# Mutating a nanobody against an FMN reductase-like protein

The target is an NADPH-dependent FMN reductase-like domain-containing protein from Alphaproteobacteria.

Target sequence: MRTLRIAVLVGSARPGSLNRSLAAAMMRLASEDLSFAVPLIDDLPLFDQDVLAAGLPPQVRRLWTEIDAVDGVLIVTPEHNRSITALLKNALDWLSRPAGANAWTGKPVAIAGASAGRLGTVAAQQHLRAILGYLDMPTMGQPEVYLTLTPGLITPDGEITDATTKAFLLGYMQKFHRWIRHHAKAAEPAQA

Starting nanobody, numbered sequentially along its chain: QVQLQESGGGLVQAGGSLRLSCAASGFTFEISSAGWYRQAPGKEREFVAWISPQGWTDYADSVKGRFTISRDNAKNTVYLQMNSLKPEDTAVYYCARRVKTSRSRRDYWGQGTQVTVSS

Here is the predicted structure of the unmutated complex.
């Protein structure tokens, strides 16, 4: 078997964000058969048709190549105004253009999110599912991660202090591994 | 049917160079992404280099500055120029091609070519 390469898109640029801590925790729980990278998405210019017409910015070309090369994507997002962040939407927009150069199509993906509020990013994730459906990304449906983060639940380095939360996220990462491997295998021609 | 054939492997002294080739044959002539992976004995197959249809490249940290991936679309061939080779570069090197259509993605793998770097 080969190591599956995963790009983790964190919808917040802030170094101490809840969702960076959640992403760190999820990566820490994953099988060693998954290799993770956390590409920069906060260095992209805002999407602009005229900028695109003049040629893809270097940061967009870098991200495009990073996403094109991986086997799957994990998106970990806060909720801003009942939706995903502007930062995340901008990355999704850039790599869907131009036609025929779409890095997202067929790339398997899963979603998680955390907030201090009771909804745990549920509204953002519903918007995101519609976006990913349009981008034709096979999206893992269950389980869903709508996490309410209380102080100390996840340390800055990704240690989970609650056994029930840890067990849940461990199971999620195990299903995520199977989801990505299923789609990687389905993309390979059948062996004779 | 699509076939990928690697060539250019062999035995080389540390500090030396090799150029690997991956020629594709079959009915598929679409522009594709391509890459190289390698597998040392007892290890998982690991990423080495990647090139997009537009010629944009990405490299594993362990090979940056030493390896260069390129493509010749007229010959449907992808190359890996390997310079300043080290014993830890010893592995079977596999070519991969990622072909997208409007409805599917297909990932093809070659059979592999042995690279051995002696000290």
């Amino acid at each position: 078997m080969r190591t599956l390469r995963i790009a983790v898109l964190v919808g917040s640029a802030r170094p101490g964000s809840l969702n960076r801590s959640l992403a760190a925790a999820m990566m820490r729980l994953a099988s060693e058969d998954l290799s993770f990278a956390v590409p920069l998405i906060d260095d992209l210019p805002l999407f602009d048709q005229d900028v695109l017409a003049a040629g893809l910015p270097p940061q967009v070309r870098r991200l495009w190549t990073e996403i094109d090369a991986v086997d799957g994507v994990l998106i970990v997002t806060p909720e801003h105004n009942r939706s995903i962040t502007a930062l995340l939407k901008n990355a999704l927009d850039w790599l869907s253009r131009p036609a025929g150069a779409n890095a997202w199509t067929g790339k398997p993906v899963a979603i998680a999110g955390a907030s201090a509020g009771r909804l745990g990013t549920v509204a953002a994730q519903q918007h995101l599912r519609a976006i990913l459906g349009y981008l034709d990304m096979p999206t893992m449906g269950q389980p869903e991660v709508y996490l309410t983060l209380t102080p100390g639940l996840i340390t800055p380095d990704g240690e989970i202090t609650d056994a029930t939360t840890k067990a849940f996220l461990l199971g999620y990462m195990q299903k995520f591994h199977r989801w990505i491997r299923h789609h990687a295998k389905a993309a390979e021609p059948a062996q004779a | 049917q699509v076939q990928l054939q690697e060539s250019g492997g062999g035995l080389v002294q540390a500090g030396g160079s090799l150029r690997l080739s991956c020629a594709a044959s079959g009915f598929t002539f679409e522009i594709s992404s391509a890459g190289w992976y390698r597998q040392a004995p007892g290890k998982e197959r690991e990423f080495v280099a990647w090139i997009s249809p537009q010629g944009w490249t990405d490299y594993a940290d362990s090979v940056k500055g030493r390896f260069t991936i390129s493509r010749d679309n007229a010959k449907n061939t992808v190359y890996l120029q390997m310079n300043s080779l080290k014993p830890e570069d010893t592995a079977v090197y596999y070519c991969a091609r990622r072909v997208k259509t409007s409805r599917s993605r297909r990932d093809y793998w070659g059979q592999g070519t042995q690279v051995t770097v002696s000290s």

All structures and binding effects described here are computed predictions, not measurements.

1. With W56->E, the binder is expected to bind far less tightly than the starting design, which remains the running best. The binder's W56, in CDR2, lies against target L56, R61 and W64. The mutant cannot be placed reliably, probably because a small, charged glutamate cannot replace the broad ring covering that patch.

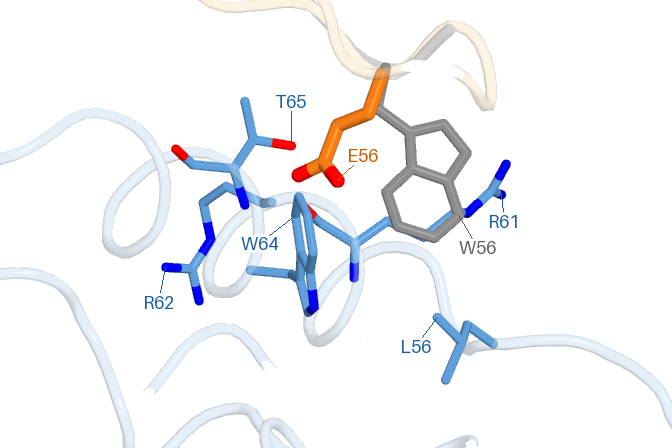
W56->E overlaid on the earlier pose near target L56, R61 and W64, with the old side chain gray, the new one orange and target residues blue. In every panel, a dashed line is a polar contact in that particular model; the discussion ignores those that don't recur across predictions.

2. Together, Q54->L, W56->Y and T57->S in CDR2 give worse predicted binding than the running best and are dropped. Binder L54 takes over the contacts with target L56, R61 and W64, while Y56 sits against target R62 and T65, and S57 makes no lasting contact. Leucine may cover the patch less well than tryptophan, but no single mutation can be blamed.

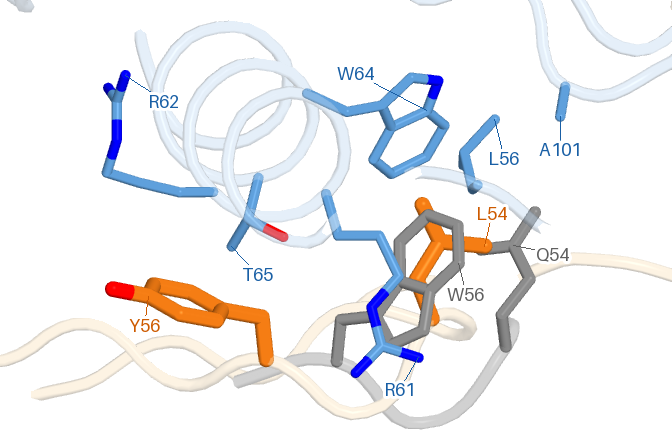
W56->Y and Q54->L with target L56, R61, R62, W64 and T65.

3. After S52->M, modelled binding deteriorates sharply, so serine stays. This small CDR2 residue nestles against target W64, and the mutant has no dependable pose. Methionine's long side chain may need more room than the site offers.

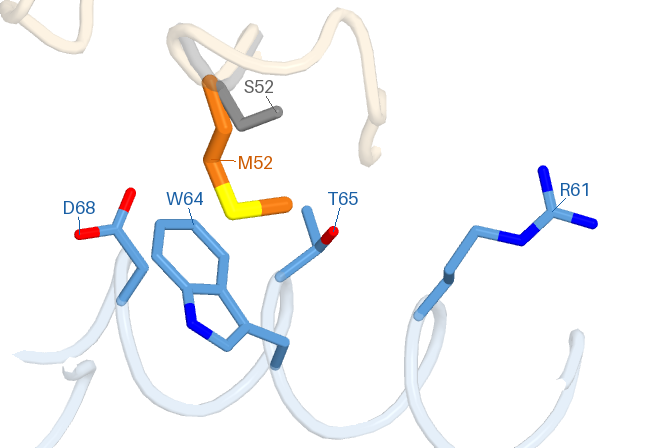
S52->M overlaid on the earlier pose beside target W64, T65 and D68.

4. Carrying S33->P, the binder is predicted to attach far less firmly, and the mutant is set aside. S33 in CDR1 hydrogen-bonds to target D68. Proline cannot donate that bond and also constrains the backbone, either of which could explain why no clear pose emerges.

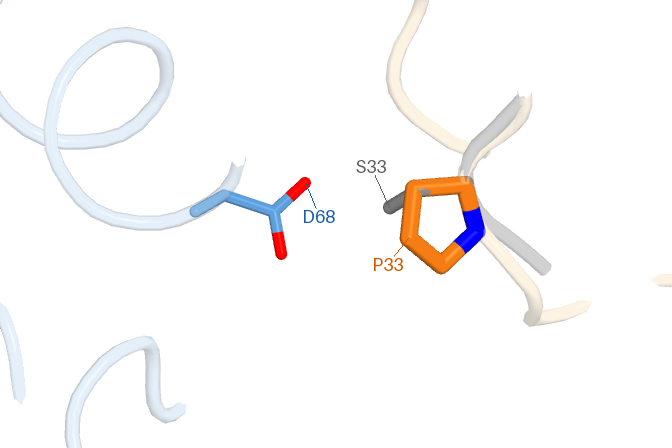
S33->P overlaid on the earlier pose next to target D68.

5. Combining S33->R in CDR1 with K100->R and R106->K in CDR3 greatly weakens computed binding, and none is kept. In the running best, S33 and K100 both engage target D68, K100 also bonds to the backbone of target N102, and R106 only grazes target A187. Two bulky arginines might crowd D68 despite their suitable charge, but the mutant's pose is uncertain and the effects cannot be separated.

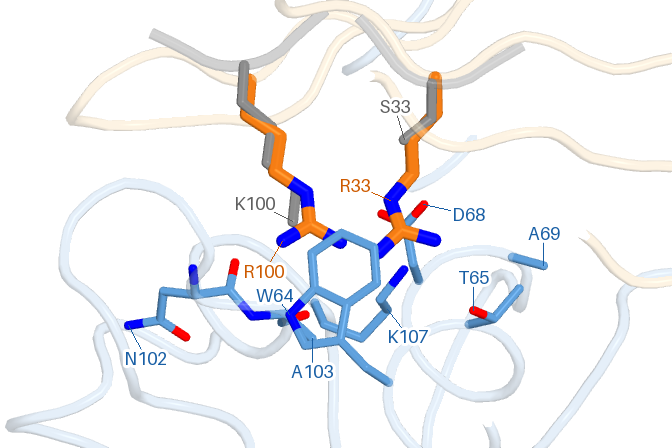
K100->R and S33->R overlaid on the earlier pose around target D68 and N102.

6. With R106->H, the binder is expected to hold far less tightly, so the running best stands. This CDR3 arginine only brushes target A187, yet the mutant has no trustworthy placement. The contacts do not explain the loss.

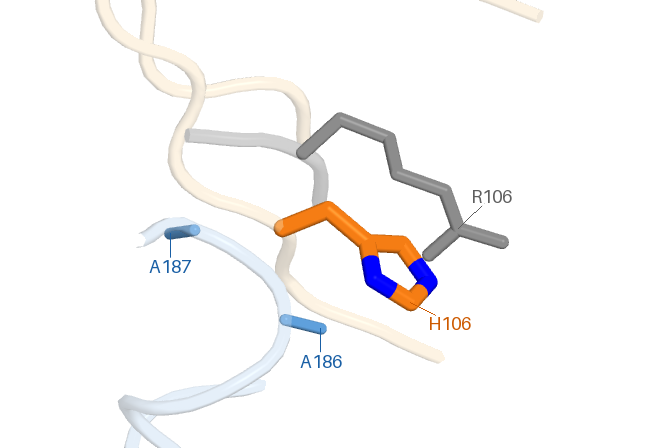
R106->H beside target A186 and A187.

7. Against the running best, R98->T is predicted to bind far worse and is discarded. R98 in CDR3 forms a salt bridge with target D71 and hydrogen-bonds to the target backbone at D68 and V70, despite the like charge of target K107 nearby. Threonine is neutral and probably too short to reach these partners, and no convincing complex results.

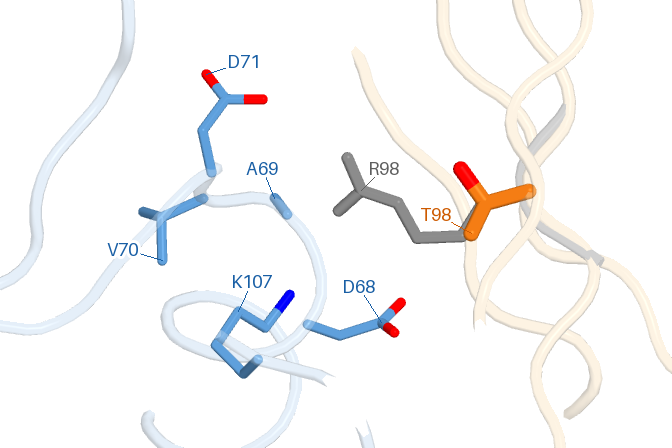
R98->T overlaid on the earlier pose among target D68, V70, D71 and K107.

8. Predicted binding falls steeply after D58->L, and this mutant is not kept. D58 in CDR2 has only glancing contact with target R5, T65 and E66. The mutant's position is unresolved, and those faint contacts do not account for so large a drop.

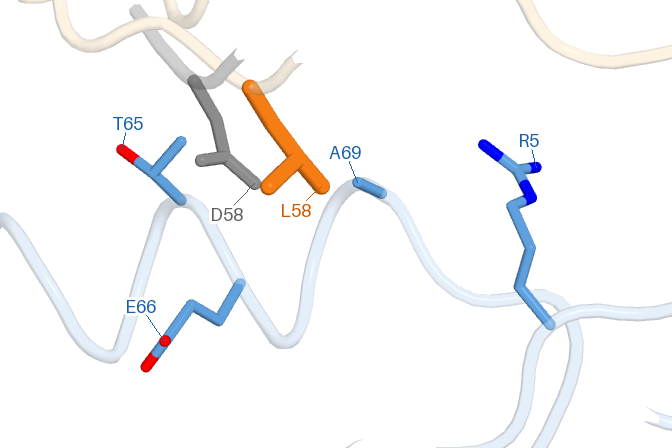
D58->L with target R5, T65, E66 and A69.

9. Carrying Q54->W, the binder is expected to attach much less firmly, so glutamine remains. Q54 in CDR2 skims target W64 and A101. A large ring here might disturb the way binder W56 meets the target, though the mutant offers no reliable pose to check this against.

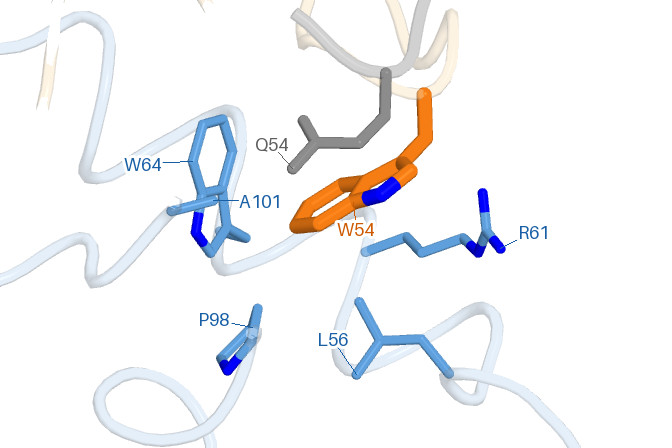
Q54->W near target L56, R61, W64 and A101.

10. D107->N greatly weakens modelled binding and is rejected. D107 in CDR3 rests against target A187 and shares a backbone-to-backbone hydrogen bond with it. Asparagine could in principle keep both contacts, yet the mutant cannot be positioned with confidence, so the lost negative charge may matter.

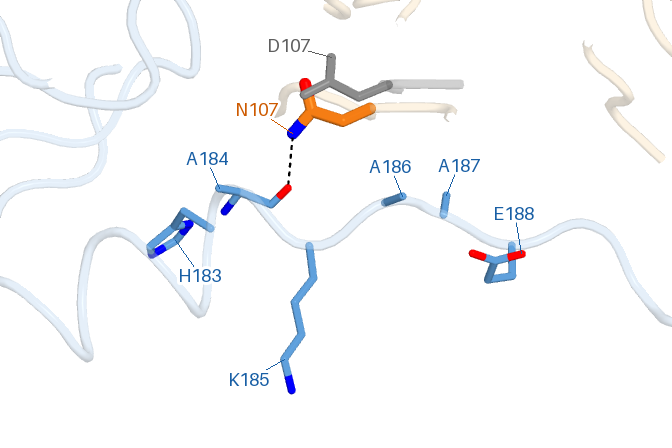
D107->N alongside target H183 through E188.

11. With S52->T, the binder is expected to bind more tightly, and this mutant becomes the running best. T52 keeps the contact with target W64 and adds target T65, which binder W56 now reaches too. One extra methyl group seems to fill space where methionine was too long. The gain comes despite costs: binder P53 leaves target W64, Y108 leaves target P189, and D107 loses its backbone bond to target A187. Binder R98 and D107 also draw near like charges, target R2 and D71 respectively.

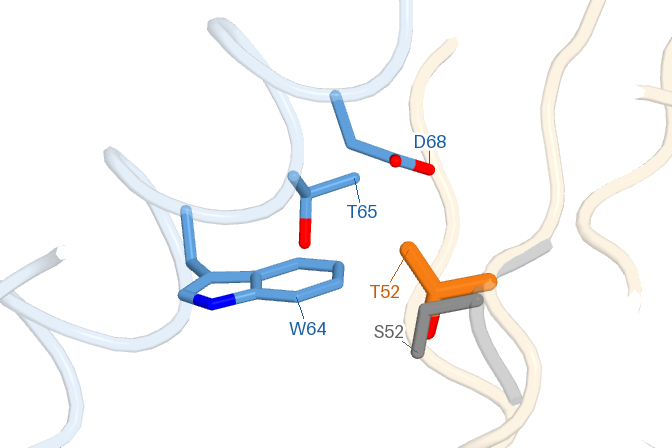
S52->T with target W64, T65 and D68.

12. The set of W56->Y in CDR2 with K100->Y and S102->R in CDR3 is predicted to bind far worse than the running best and is dropped. W56 spans target L56, R61, W64 and T65, K100 bonds to the backbone of target N102, and S102 has no stable partner. The mutant has no settled pose. A smaller ring at 56 and the missing lysine are both plausible causes, but neither is isolated.

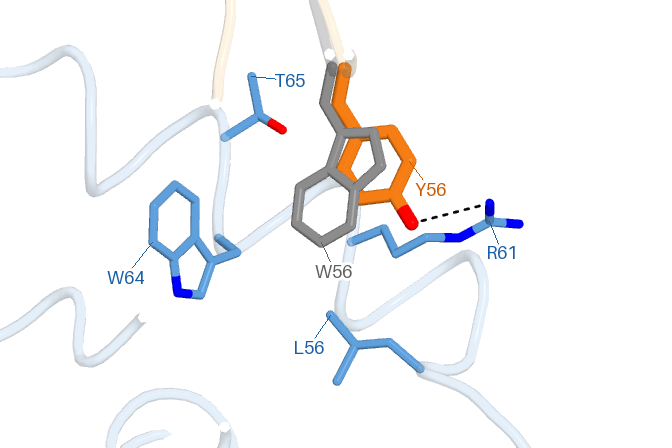
W56->Y with target L56, R61, W64 and T65.

13. After Q54->F, computed binding deteriorates severely, leaving the running best unchanged. The glutamine makes only marginal contact with target W64 and A101, and the mutant's placement is unclear. Phenylalanine echoes tryptophan here, suggesting that this part of CDR2 accommodates aromatic bulk poorly, even with a target tryptophan nearby.

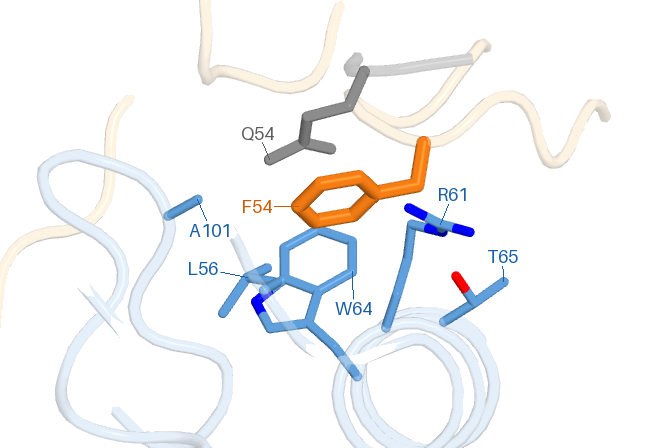
Q54->F near target L56, R61, W64 and A101.

14. Carrying R106->V, the binder is predicted to grip far less firmly, and the mutant is set aside. R106 has no persistent target contact in the running best, and the mutant yields no credible complex. An effect on the shape of CDR3 is possible, but the contacts give no explanation.

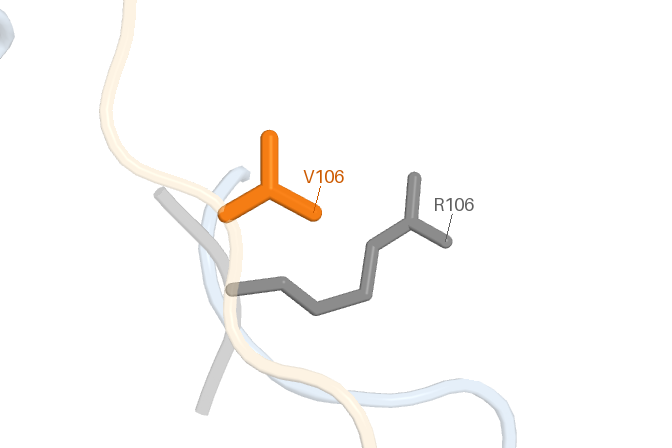
R106->V, with no target residue close enough to be drawn.

15. R98->K weakens predicted binding, so arginine stays. Lysine loses the salt bridge to target D71 and the hydrogen bonds to the target backbone at D68, A69 and V70, while remaining near the positive target K107. Binder W56 also loses touch with target T65. Charge alone appears insufficient at 98: arginine's longer, forked side chain can serve several acceptors at once.

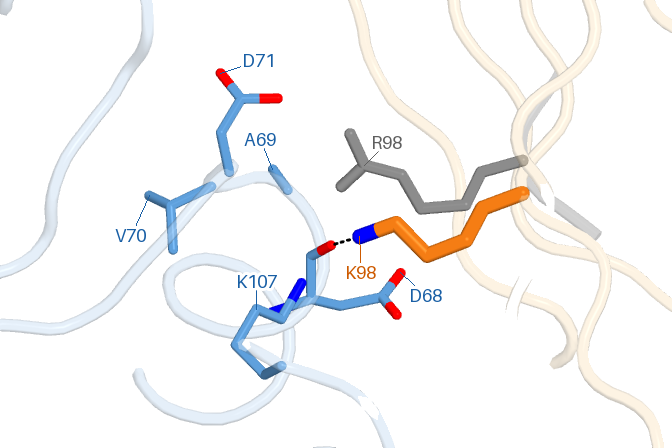
R98->K among target D68, A69, V70, D71 and K107.

16. With W50->L in CDR2 and S102->G and D107->S in CDR3, the binder is expected to bind far less tightly, and none is retained. W50 hydrogen-bonds to target D68 and presses against target A69. In the running best, D107 forms a salt bridge with target R2 and touches target A186, while S102 has no regular partner. Losing either set of contacts could explain the mutant's ill-defined pose, as could a loop loosened by glycine.

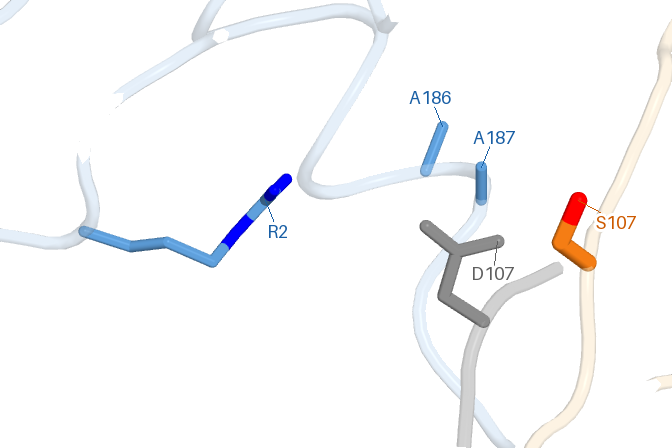
D107->S with target R2, A186 and A187.

17. Compared with the running best, R105->I is predicted to bind better and is carried forward. This CDR3 arginine sat near the like charge of target K107. Isoleucine instead fits against target D71 and A184, and its backbone hydrogen-bonds to the backbones of target H183 and K185. Removing the repulsion probably lets the loop settle along the target's strand. Elsewhere, binder Q3 meets target Q191, W50 leans on target D68, and K100 gains a bond to the backbone of target A103.

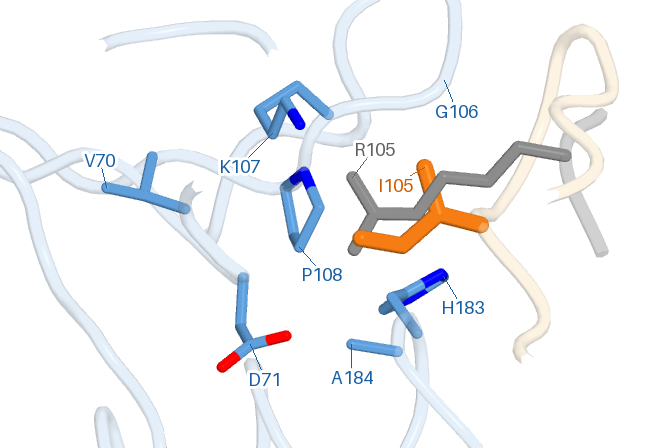
R105->I with target D71, K107, H183 and A184.

18. After D58->L in CDR2 with R103->G and R106->V in CDR3, modelled binding improves, and all three are kept. L58 lies against target E66, replacing an acid near an acid. G103 preserves the backbone bond to target H183, while V106 only grazes target K185 and A187, where arginine had come to rest on A187. Binder S102 gains a hydrogen bond to target D136, although the Q3 contact with target Q191 and the bonds to the target backbone at A69 and A103 are lost. D58->L and R106->V each fared far worse alone in earlier designs, so their effects seem to depend on context, and no one mutation can take the credit.

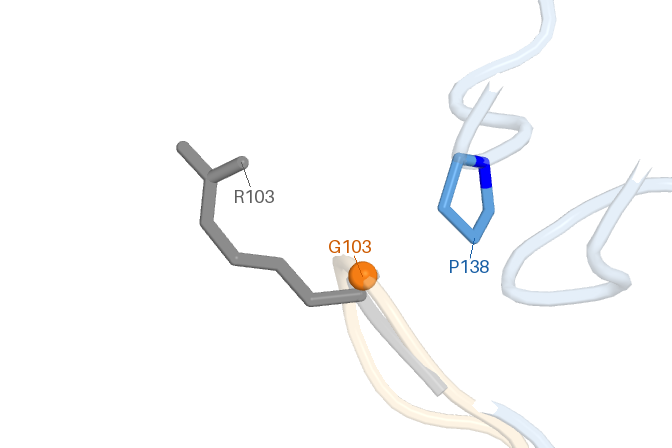
R103->G near target P138.

The overall best design carries S52->T, D58->L, R103->G, R105->I and R106->V. It is predicted to bind far better than the starting nanobody, and its interface is modelled with confidence.

Final sequence: QVQLQESGGGLVQAGGSLRLSCAASGFTFEISSAGWYRQAPGKEREFVAWITPQGWTLYADSVKGRFTISRDNAKNTVYLQMNSLKPEDTAVYYCARRVKTSGSIVDYWGQGTQVTVSS

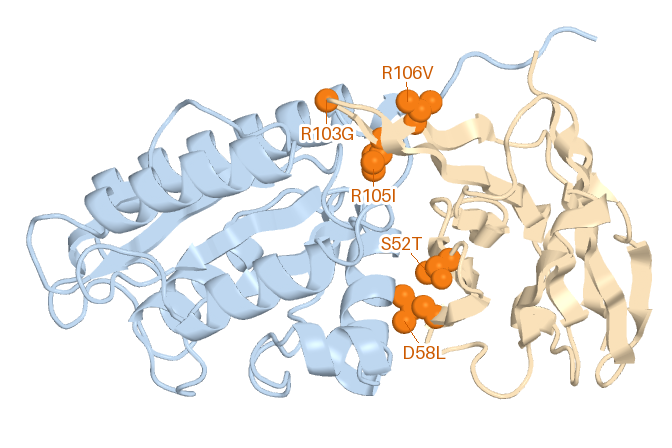
The whole final complex, with the target pale blue, the binder pale orange and the side chains that differ from the start as orange spheres.

The predictions favor a binder that covers the target's helical patch around W64 and supplies hydrogen-bond donors to the acidic stretch beside it. For the patch, they favor tryptophan at binder position 56, spanning target L56, R61, W64 and T65, supported by a compact threonine at 52. For the acidic stretch, binder S33, W50 and K100 converge on target D68, while position 98 needs arginine to join target D71 to the neighboring backbone. W50 and K100 were changed only in combinations, so their individual importance is less certain.

Further along CDR3, the predictions favor a nonpolar isoleucine at 105, near target K107, and backbone pairing with target H183, K185 and A187. Aspartate is preferred at binder position 107, where it ends up in a salt bridge with target R2. Binder L58, G103 and V106 are supported only as a group, in a design that already has T52 and I105.

The predictions argue against aromatic rings at binder position 54, a long side chain at 52, proline at 33, and replacements for W56, R98 or D107, even conservative ones. They also call for care at lightly engaged positions such as 58 and 106, where the same mutation can be costly alone yet belong to a design with better predicted binding.